# Editing a minibinder against NusG

The target was the transcription termination/antitermination protein NusG from Pseudomonadota.

Target sequence: MTYHDRGESWFLAQLKPNCAHIADRNLRRQGFRTFLPMEEGSQNRKGRFIPTLRPMFPGYVFVFFDIAGGLWRKIYSTYGITRLVSFGNEPAMVPLDIVSQLMLRCDSAGKLLPPKLLKPGDQVRIASGPFADFVATIDDIAPDRRVWVLMEIMGGQTRVAVGADQLRTV

Starting minibinder: EKAIFKILKDEIDEFIDSGSDNDDFRKLMKDLRRKIDASDGDDEDDIQDALFLFLIAVVIYIFIR

This is the structural model for those sequences.
């Protein structure tokens, strides 16, 4: 049963190869709201790991529209789009609450936040840098990938900022 | 193709029986199961879309648990 037969809902568009960003841009220019969830990866360049972003669901993008309005048919002529995920000739709805819950796990750019295991109060081990092998407690998580941790050094608590990529679970 | 639908039906049924404490995911899986039952199994796009919807739902469920 379509949850919002007369309202807006989420759908999936299948992308042509290597067209995620251009299709996303084109859809937004046509007035569609889109959601392209991304996850962090790394790229090895000349012995350095550089953070990269990759789509969580390669080849697909979420698109929000009112199926009753008919304006969604423009999606089929949008550069970078193959078609909408459908059963028969009817686009398949993804329930609003499922997409919303995923969006809550992402930042404003669609990047998936770290697992819930990295929250204030969690214990972590520092994998590299001047504090390598120390065990610390997460104090705060900043939006720019810095994580404030608390360590005990010589009987006192010291607050240190480390990169999220330098932390490992204990 | 028909073997893929059988496998997918079984995985969906298992998800419904054991994997969901979230009503939205249970409804999605039941809707998907019903649409697979209504399908001939001859439309390659229907098979691909059903598989992908299932996989996407499972991945989302894992990340939001």
């Amino acid at each position: 049963m379509t949850y919002h037969d007369r309202g807006e809902s989420w759908f999936l568009a299948q992308l042509k190869p290597n067209c995620a960003h251009i299709a996303d841009r084109n859809l937004r220019r046509q007035g569609f709201r889109t959601f392209l969830p991304m996850e962090e990866g790394s790229q090895n360049r000349k012995g350095r790991f550089i953070p990269t972003l990759r789509p969580m669901f390669p080849g697909y993008v979420f698109v929000f529209f009112d199926i009753a309005g008919g304006l969604w048919r423009k999606i089929y002529s949008t550069y970078g789009i193959t078609r909408l995920v459908s059963f028969g000739n009817e686009p398949a709805m993804v329930p609003l609450d499922i997409v919303s819950q995923l969006m809550l796990r992402c930042d404003s750019a669609g990047k998936l936040l770290p697992p819930k295991l990295l929250k204030p109060g969690d214990q972590v081990r520092i994998a590299s840098g001047p504090f390598a092998d120390f065990v610390a407690t997460i104090d705060d998580i900043a939006p720019d990938r810095r994580v404030w941790v608390l360590m005990e050094i010589m009987g006192g608590q010291t607050r240190v900022a480390v990169g999220a990529d330098q932390l490992r679970t204990v | 193709e028909k073997a893929i639908f059988k496998i997918l039906k079984d995985e969906i049924d298992e998800f419904i029986d054991s994997g969901s404490d979230n009503d939205d995911f249970r409804k999605l899986m039941k809707d998907l199961r019903r649409k697979i039952d209504a399908s001939d199994g001859d439309d390659e796009d229907d098979i691909q879309d059903a598989l992908f919807l299932f996989l996407i739902a499972v991945v989302i469920y894992i990340f939001i648990r």

All structures and changes in binding described here came from prediction, not from measurement.

1. The first candidate put glutamine in place of Arg34 and glutamate in place of Asp49, which likely disfavored complex formation strongly. Asp49, on the binder's third helix, had formed a salt bridge with the target's Arg83, packed against Val85 and hydrogen-bonded to the Ser86 backbone. The binder's Arg34 had only grazed the target's Met1. The candidate could not be placed reliably on the target, and neither edit could be singled out.

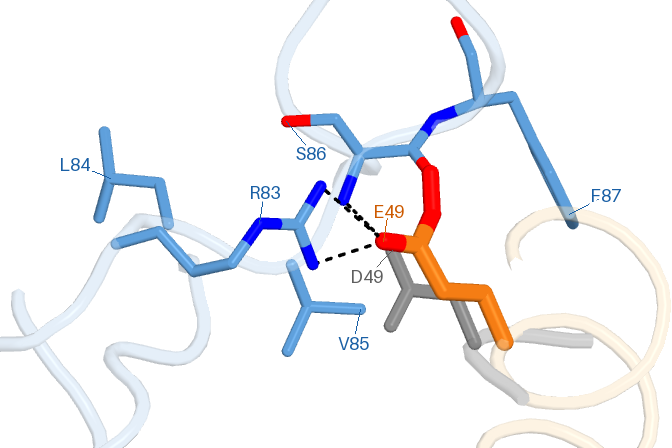
Glutamate in place of Asp49 near the target's Arg83, Val85 and Ser86, with the old side chain gray, the new one orange and target residues blue. Only one of the repeated predictions is pictured each time, with dashes for its possible hydrogen bonds; the text counts only contacts that most of the models share.

2. With asparagine in place of Lys35 and isoleucine in place of Phe52, the complex was predicted to be more stable. Position 35, on the second helix, still rested against the target's Phe87, and position 52, on the third, against Tyr60. Smaller side chains may have fitted more comfortably against these rings, but the contacts showed no clear cause. Both edits were carried forward.

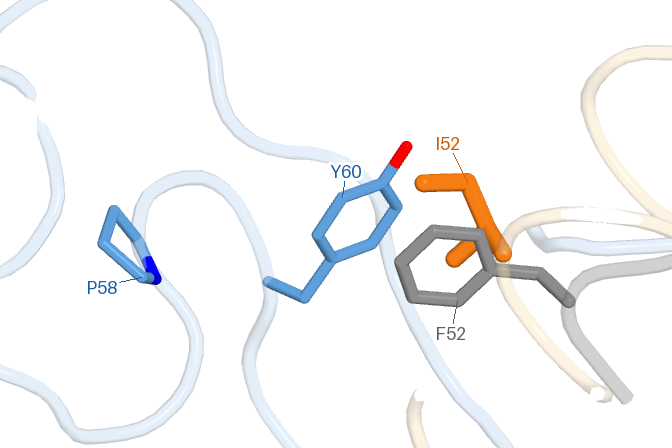
Isoleucine in place of Phe52, beside the target's Pro58 and Tyr60.

3. With the running best as the baseline, glutamate in place of Asp45 and phenylalanine in place of Ile64 lowered predicted affinity. The longer Glu45 formed a salt bridge with the target's Arg83, while Phe64 leaned on Gln101 as isoleucine had. The binder's Ile60 lost touch with the target's Phe57. An added charge pair did not guarantee a gain.

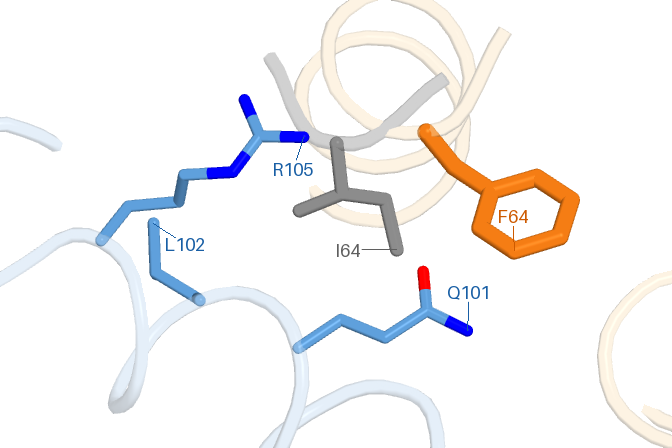
Phenylalanine in place of Ile64, near the target's Gln101, Leu102 and Arg105.

4. Methionine in place of Asp49, together with leucine in place of Ile60, was very harmful to predicted binding. No dependable model of the complex emerged. Methionine could not replace the aspartate's salt bridge to the target's Arg83, a plausible cause. However, Ile60 had sat among the target's hydrophobic Phe57, Ile98 and Leu102, where a change of shape could also have mattered.

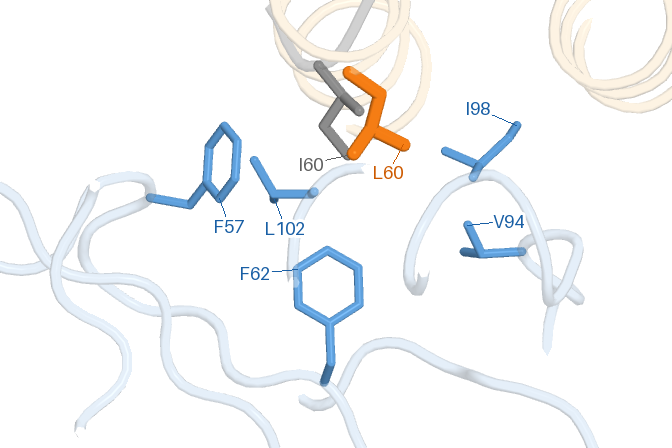
Leucine in place of Ile60, overlaid on the earlier design's pose, with the target's Phe57, Ile98 and Leu102.

5. With glutamine in place of Arg65, the target was predicted to be engaged about as well as by the running best. Neither side chain at the binder's last position made lasting contact with the target, so the positive charge appeared dispensable. The edit was not kept.

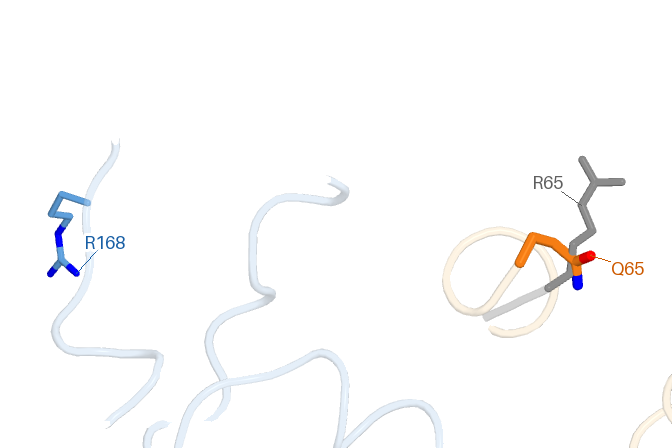
Glutamine in place of Arg65, with the target's Arg168.

6. The complex bearing phenylalanine in place of Asp24 and leucine in place of Ile56 was likely far looser than with the running best. Asp24, on the second helix, had touched the target's Pro95 and Ile98 and lain near the like-charged Asp97. Phe24 removed that repulsion and lay against Asp97, Ile98 and Gln101. Leu56 kept the target's Leu12 and Phe57 and added Phe62. These reasonable-looking contacts did not explain the drop.

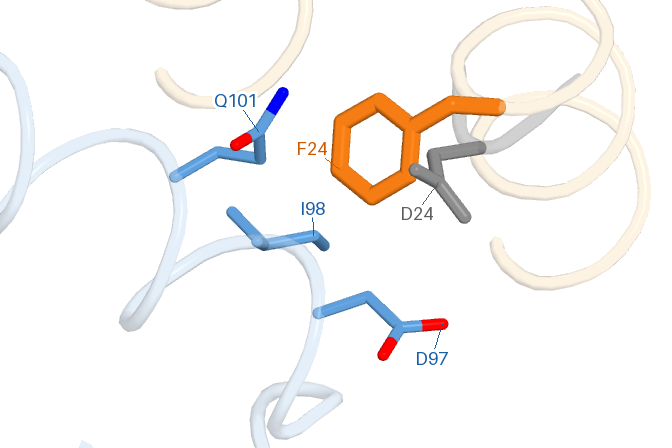
Phenylalanine in place of Asp24, with the old binder overlaid on the new pose, near the target's Asp97, Ile98 and Gln101.

7. Lysine in place of Leu32 and asparagine in place of Asp46 likely disfavored complex formation by a wide margin. Lys32 still met the target's Phe87 and added a hydrogen bond to the Ser86 backbone, while position 46 stayed marginal. But the binder shifted, pulling its Asp24 off the target's Ile98 and its Leu28 off Pro95. A charge in this hydrophobic spot may have been responsible, though it was never tested alone.

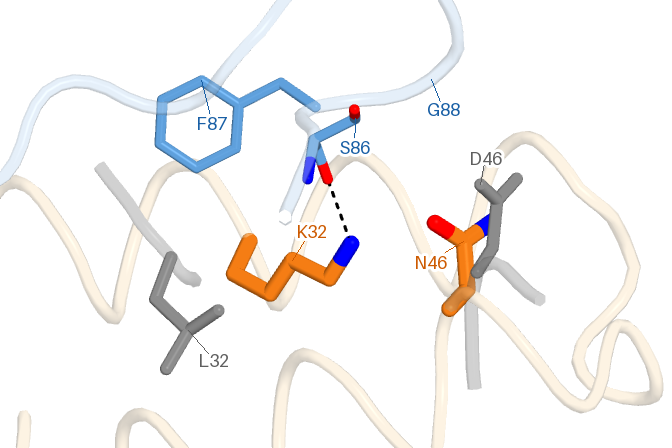
Lysine in place of Leu32 and asparagine in place of Asp46, by the target's Ser86, Phe87 and Gly88.

8. With asparagine in place of Asp24 and isoleucine in place of Asp49, the modelled complex was much less stable. The binder found no convincing position. As with methionine, position 49 had lost the charge that paired with the target's Arg83. That was a likely contributor, although the earlier candidate lacking Asp24 had also fared badly.

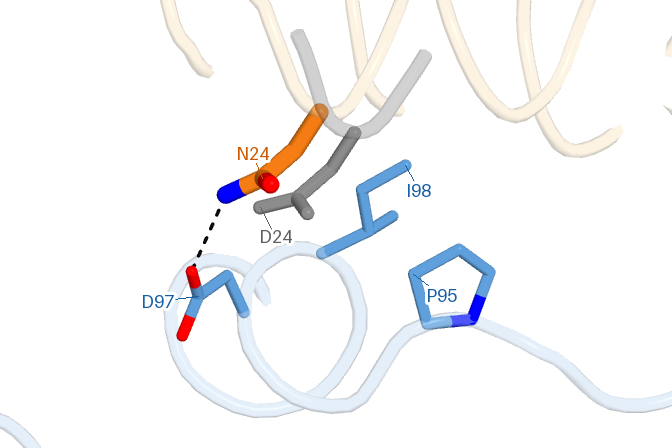
Asparagine in place of Asp24, near the target's Pro95, Asp97 and Ile98.

9. Aspartate in place of Leu55 raised predicted affinity over the running best. Leu55, on the third helix, had made no regular contact, and Asp55 only brushed the target's Phe57. The binder's Ile56 gained the target's Phe62, while Ile60 lost Phe57. The benefit may have come indirectly, from a resettled helix or from replacing an unused greasy side chain with a water-friendly one. The edit was carried forward.

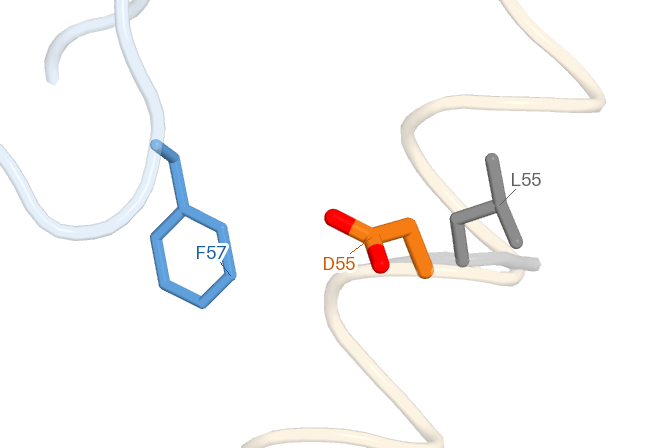
Aspartate in place of Leu55, near the target's Phe57.

10. For predicted binding, histidine in place of Phe63 was inconsequential. Near the end of the third helix, the smaller, more polar ring still lay against the target's Met56 and Leu112, and its backbone hydrogen-bonded to Arg105. The binder's Ile60 regained the target's Phe57 as Ile56 lost Phe62. Either ring seemed to serve, and the running best stood.

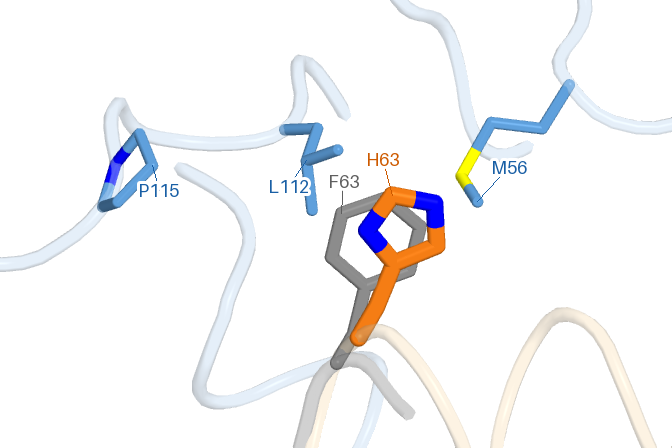
Histidine in place of Phe63, with the target's Met56, Leu112 and Pro115.

11. With phenylalanine in place of Leu28 and histidine in place of Phe63, the target was predicted to be engaged better than by the running best. Phe28, on the second helix, covered the target's Pro95 and Ile98 as leucine had, and a flat ring suits a proline surface. The binder's Asp24 moved off those residues toward Asp97, and both it and Asn22 hydrogen-bonded to the target's Gln101. His63 behaved as before. Since it had been neutral alone, Phe28 probably drove the gain, by itself or in combination. Both edits were carried forward.

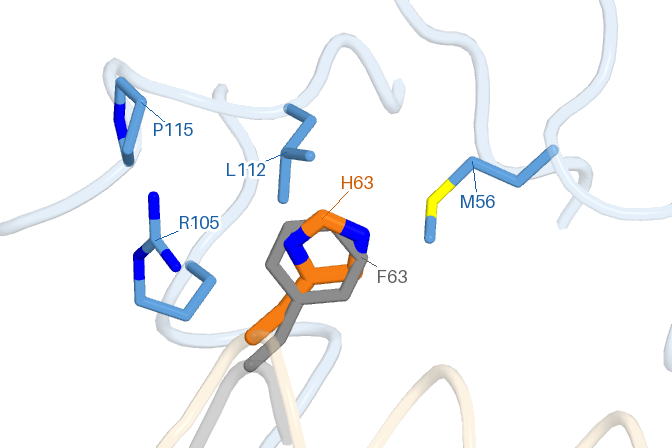
Histidine in place of Phe63, with the target's Met56, Arg105 and Leu112.

12. The complex bearing lysine in place of Ser20 and glycine in place of Gln48 was likely no different from the running best. Position 20, in a binder loop, stayed clear of the target. Glycine gave up Gln48's hydrogen bond to the target's Tyr60, and the binder's Asp45 lost its salt bridge to Arg83, while Ala50 gained the target's Phe87. Those polar links looked expendable, but the edits were not kept.

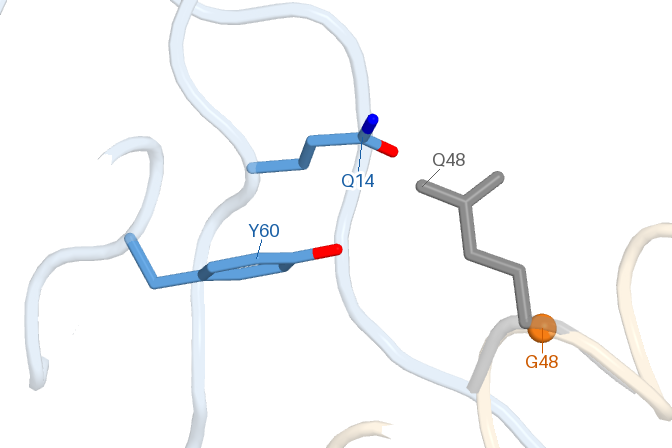
Glycine in place of Gln48, near the target's Gln14 and Tyr60.

13. Threonine in place of Ala57 and lysine in place of Arg65 likely left complex formation unaffected. Neither position engaged the target before or after. The binder's Phe28 picked up the target's Val94, and Asp24 lost its hydrogen bond to Gln101, with no evident net effect.

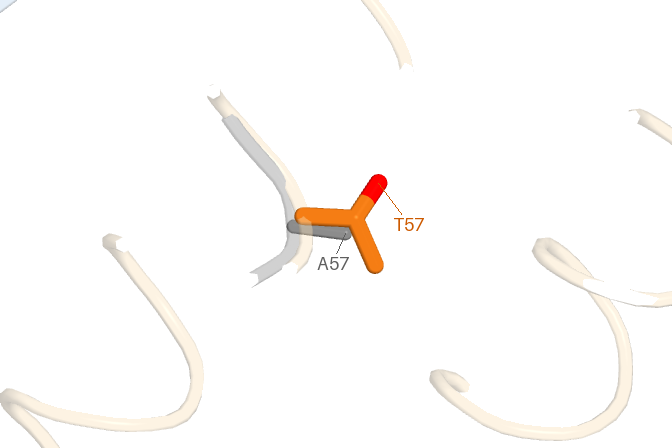
Threonine in place of Ala57, with no target residue close enough to draw.

14. With phenylalanine in place of Val59 and leucine in place of Ile64, the complex was predicted to be less stable. Phe59 kept the target's Phe57 and added Met56. Leu64 traded the target's Gln101 for Leu102 and Arg105, including a backbone hydrogen bond to the latter. Meanwhile the binder's His63 left the target's Leu112, and Asn22 and Asp24 no longer bonded to Gln101. The new contacts seemed to come at the expense of existing ones.

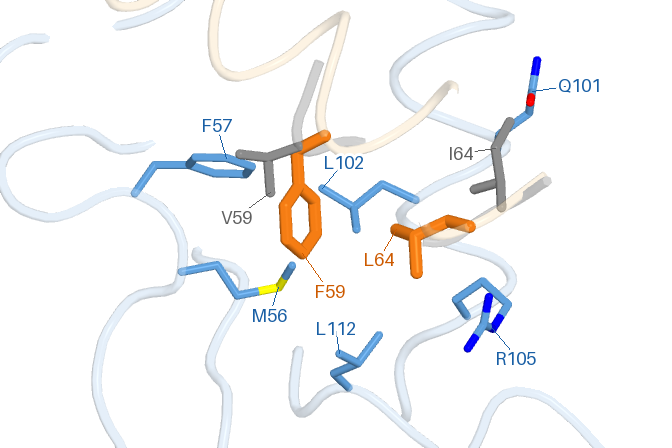
Leucine in place of Ile64 and phenylalanine in place of Val59, with the target's Met56, Phe57, Leu102 and Arg105.

15. Leucine in place of Asp31 kept predicted affinity at about the baseline of the running best. Neither residue at this second-helix position held onto the target, though the binder's Ala50 gained contact with the target's Phe87. A hydrophobic side chain with no partner apparently offered little.

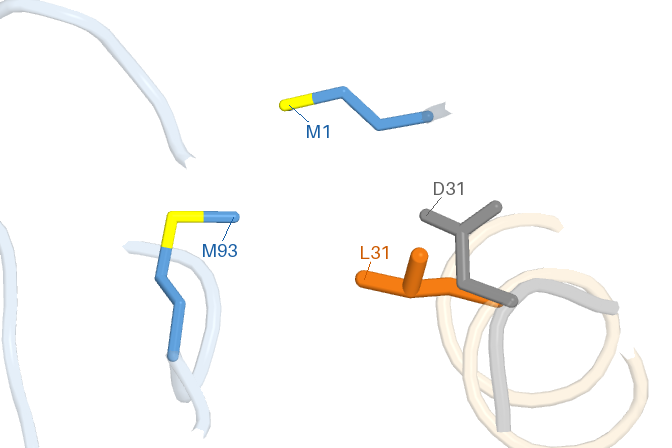
Leucine in place of Asp31, with the target's Met1 and Met93.

16. Glutamate in place of Asp49, this time alone, was inconsequential for predicted binding. It preserved the salt bridge to the target's Arg83, the Val85 contact and the Ser86 backbone hydrogen bond, and also reached Phe87. The binder's Asp45 and Gln48 lost the target's Arg83 and Tyr60, respectively. Either acid therefore suited this design, suggesting that the first candidate had suffered from Gln34, the combination or its different background. Asp49 was retained.

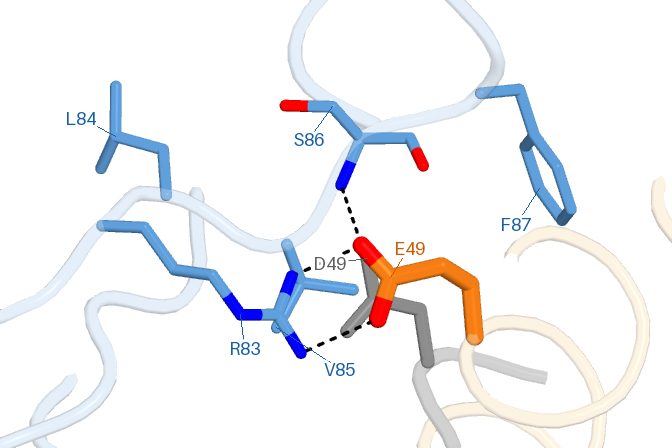
Glutamate in place of Asp49, beside the target's Arg83, Val85, Ser86 and Phe87.

17. With glutamate in place of Phe25, the target was predicted to be engaged far worse than by the running best. Glu25 still touched the target's Ile98, but offered a charge where a hydrophobic ring had been. The binder's nearby Asn22 and Asp24 lost their hydrogen bonds to the target's Gln101. The ring probably both shielded Ile98 and held the start of the second helix in position.

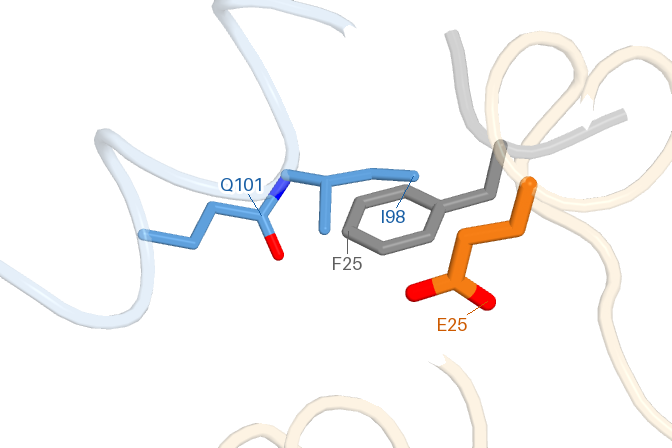
Glutamate in place of Phe25, near the target's Ile98 and Gln101.

18. The complex bearing only phenylalanine in place of Val59 was likely looser than with the running best. The ring again met the target's Met56 and Phe57, and again the binder's His63 lost Leu112 while Asn22 and Asp24 lost Gln101. Phe59 was thus enough to cause these losses without Leu64, probably because its bulk nudged the binder out of place.

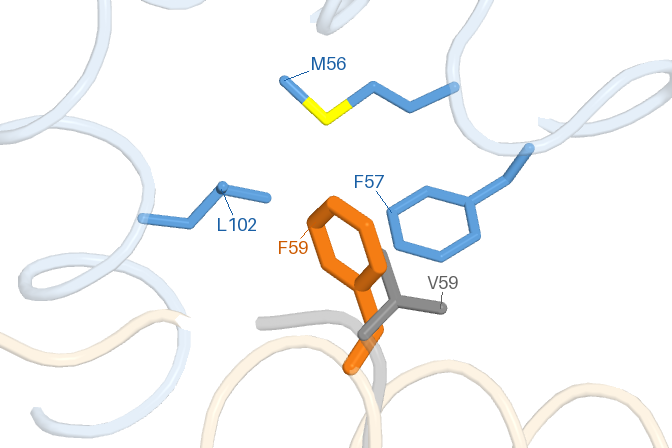
Phenylalanine in place of Val59, with the target's Met56, Phe57 and Leu102.

19. Glutamate in place of Phe25 and leucine in place of Ile64 likely disfavored complex formation. The binder shifted, Glu25 left the interface, and the binder's Tyr61 met the target's Ile98. Leu64 touched the target's Leu112 and bonded through its backbone to Arg105, but the hydrogen bonds to Gln101 were lost again. The drop was smaller than with Glu25 alone, so Leu64 may have partly compensated.

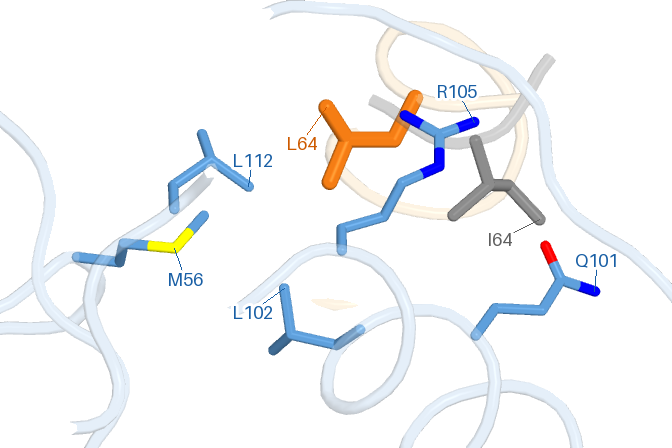
Leucine in place of Ile64, near the target's Gln101, Arg105 and Leu112.

The best design overall was candidate 11, which had a confidently modelled interface and was predicted to bind far better than the start. It carried phenylalanine in place of Leu28, asparagine in place of Lys35, isoleucine in place of Phe52, aspartate in place of Leu55 and histidine in place of Phe63.

Final minibinder: EKAIFKILKDEIDEFIDSGSDNDDFRKFMKDLRRNIDASDGDDEDDIQDALILFDIAVVIYIHIR

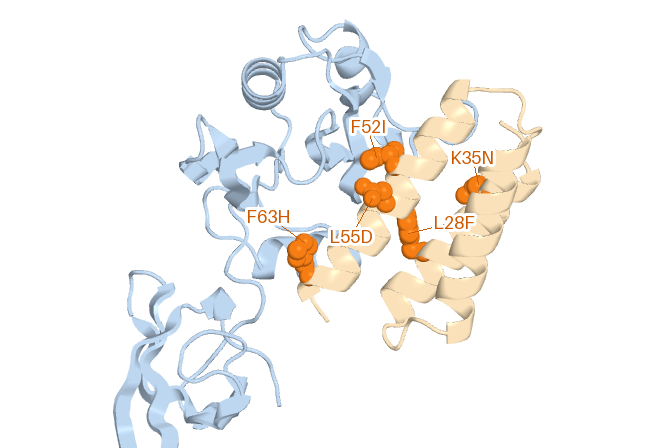
The final complex, with the target pale blue, the binder pale orange and the side chains that differ from the start as orange spheres.

For this target, the predictions favored a largely hydrophobic face built from two helices. On the binder's second helix, that meant aromatic rings at 25 and 28 over the target's Ile98 and Pro95, and leucine at 32 against Phe87. On the third, it meant aliphatic residues at 52, 53, 56, 59 and 60, covering the target's Leu12, Phe57, Tyr60, Val85 and Leu102. Position 63 accepted either phenylalanine or histidine against the target's Met56 and Leu112.

Among polar positions, the predictions favored an acid at 49 facing the target's Arg83, aspartate over leucine at 55, and keeping Asn22 and Asp24 within reach of the target's Gln101. They argued against a negative charge at 25 and a bulky ring at 59. Less certainly, because the edits came in pairs, they also argued against lysine at 32, hydrophobic residues at 49 and replacing Asp24. Added contacts brought no reliable predicted gain, especially when they displaced others.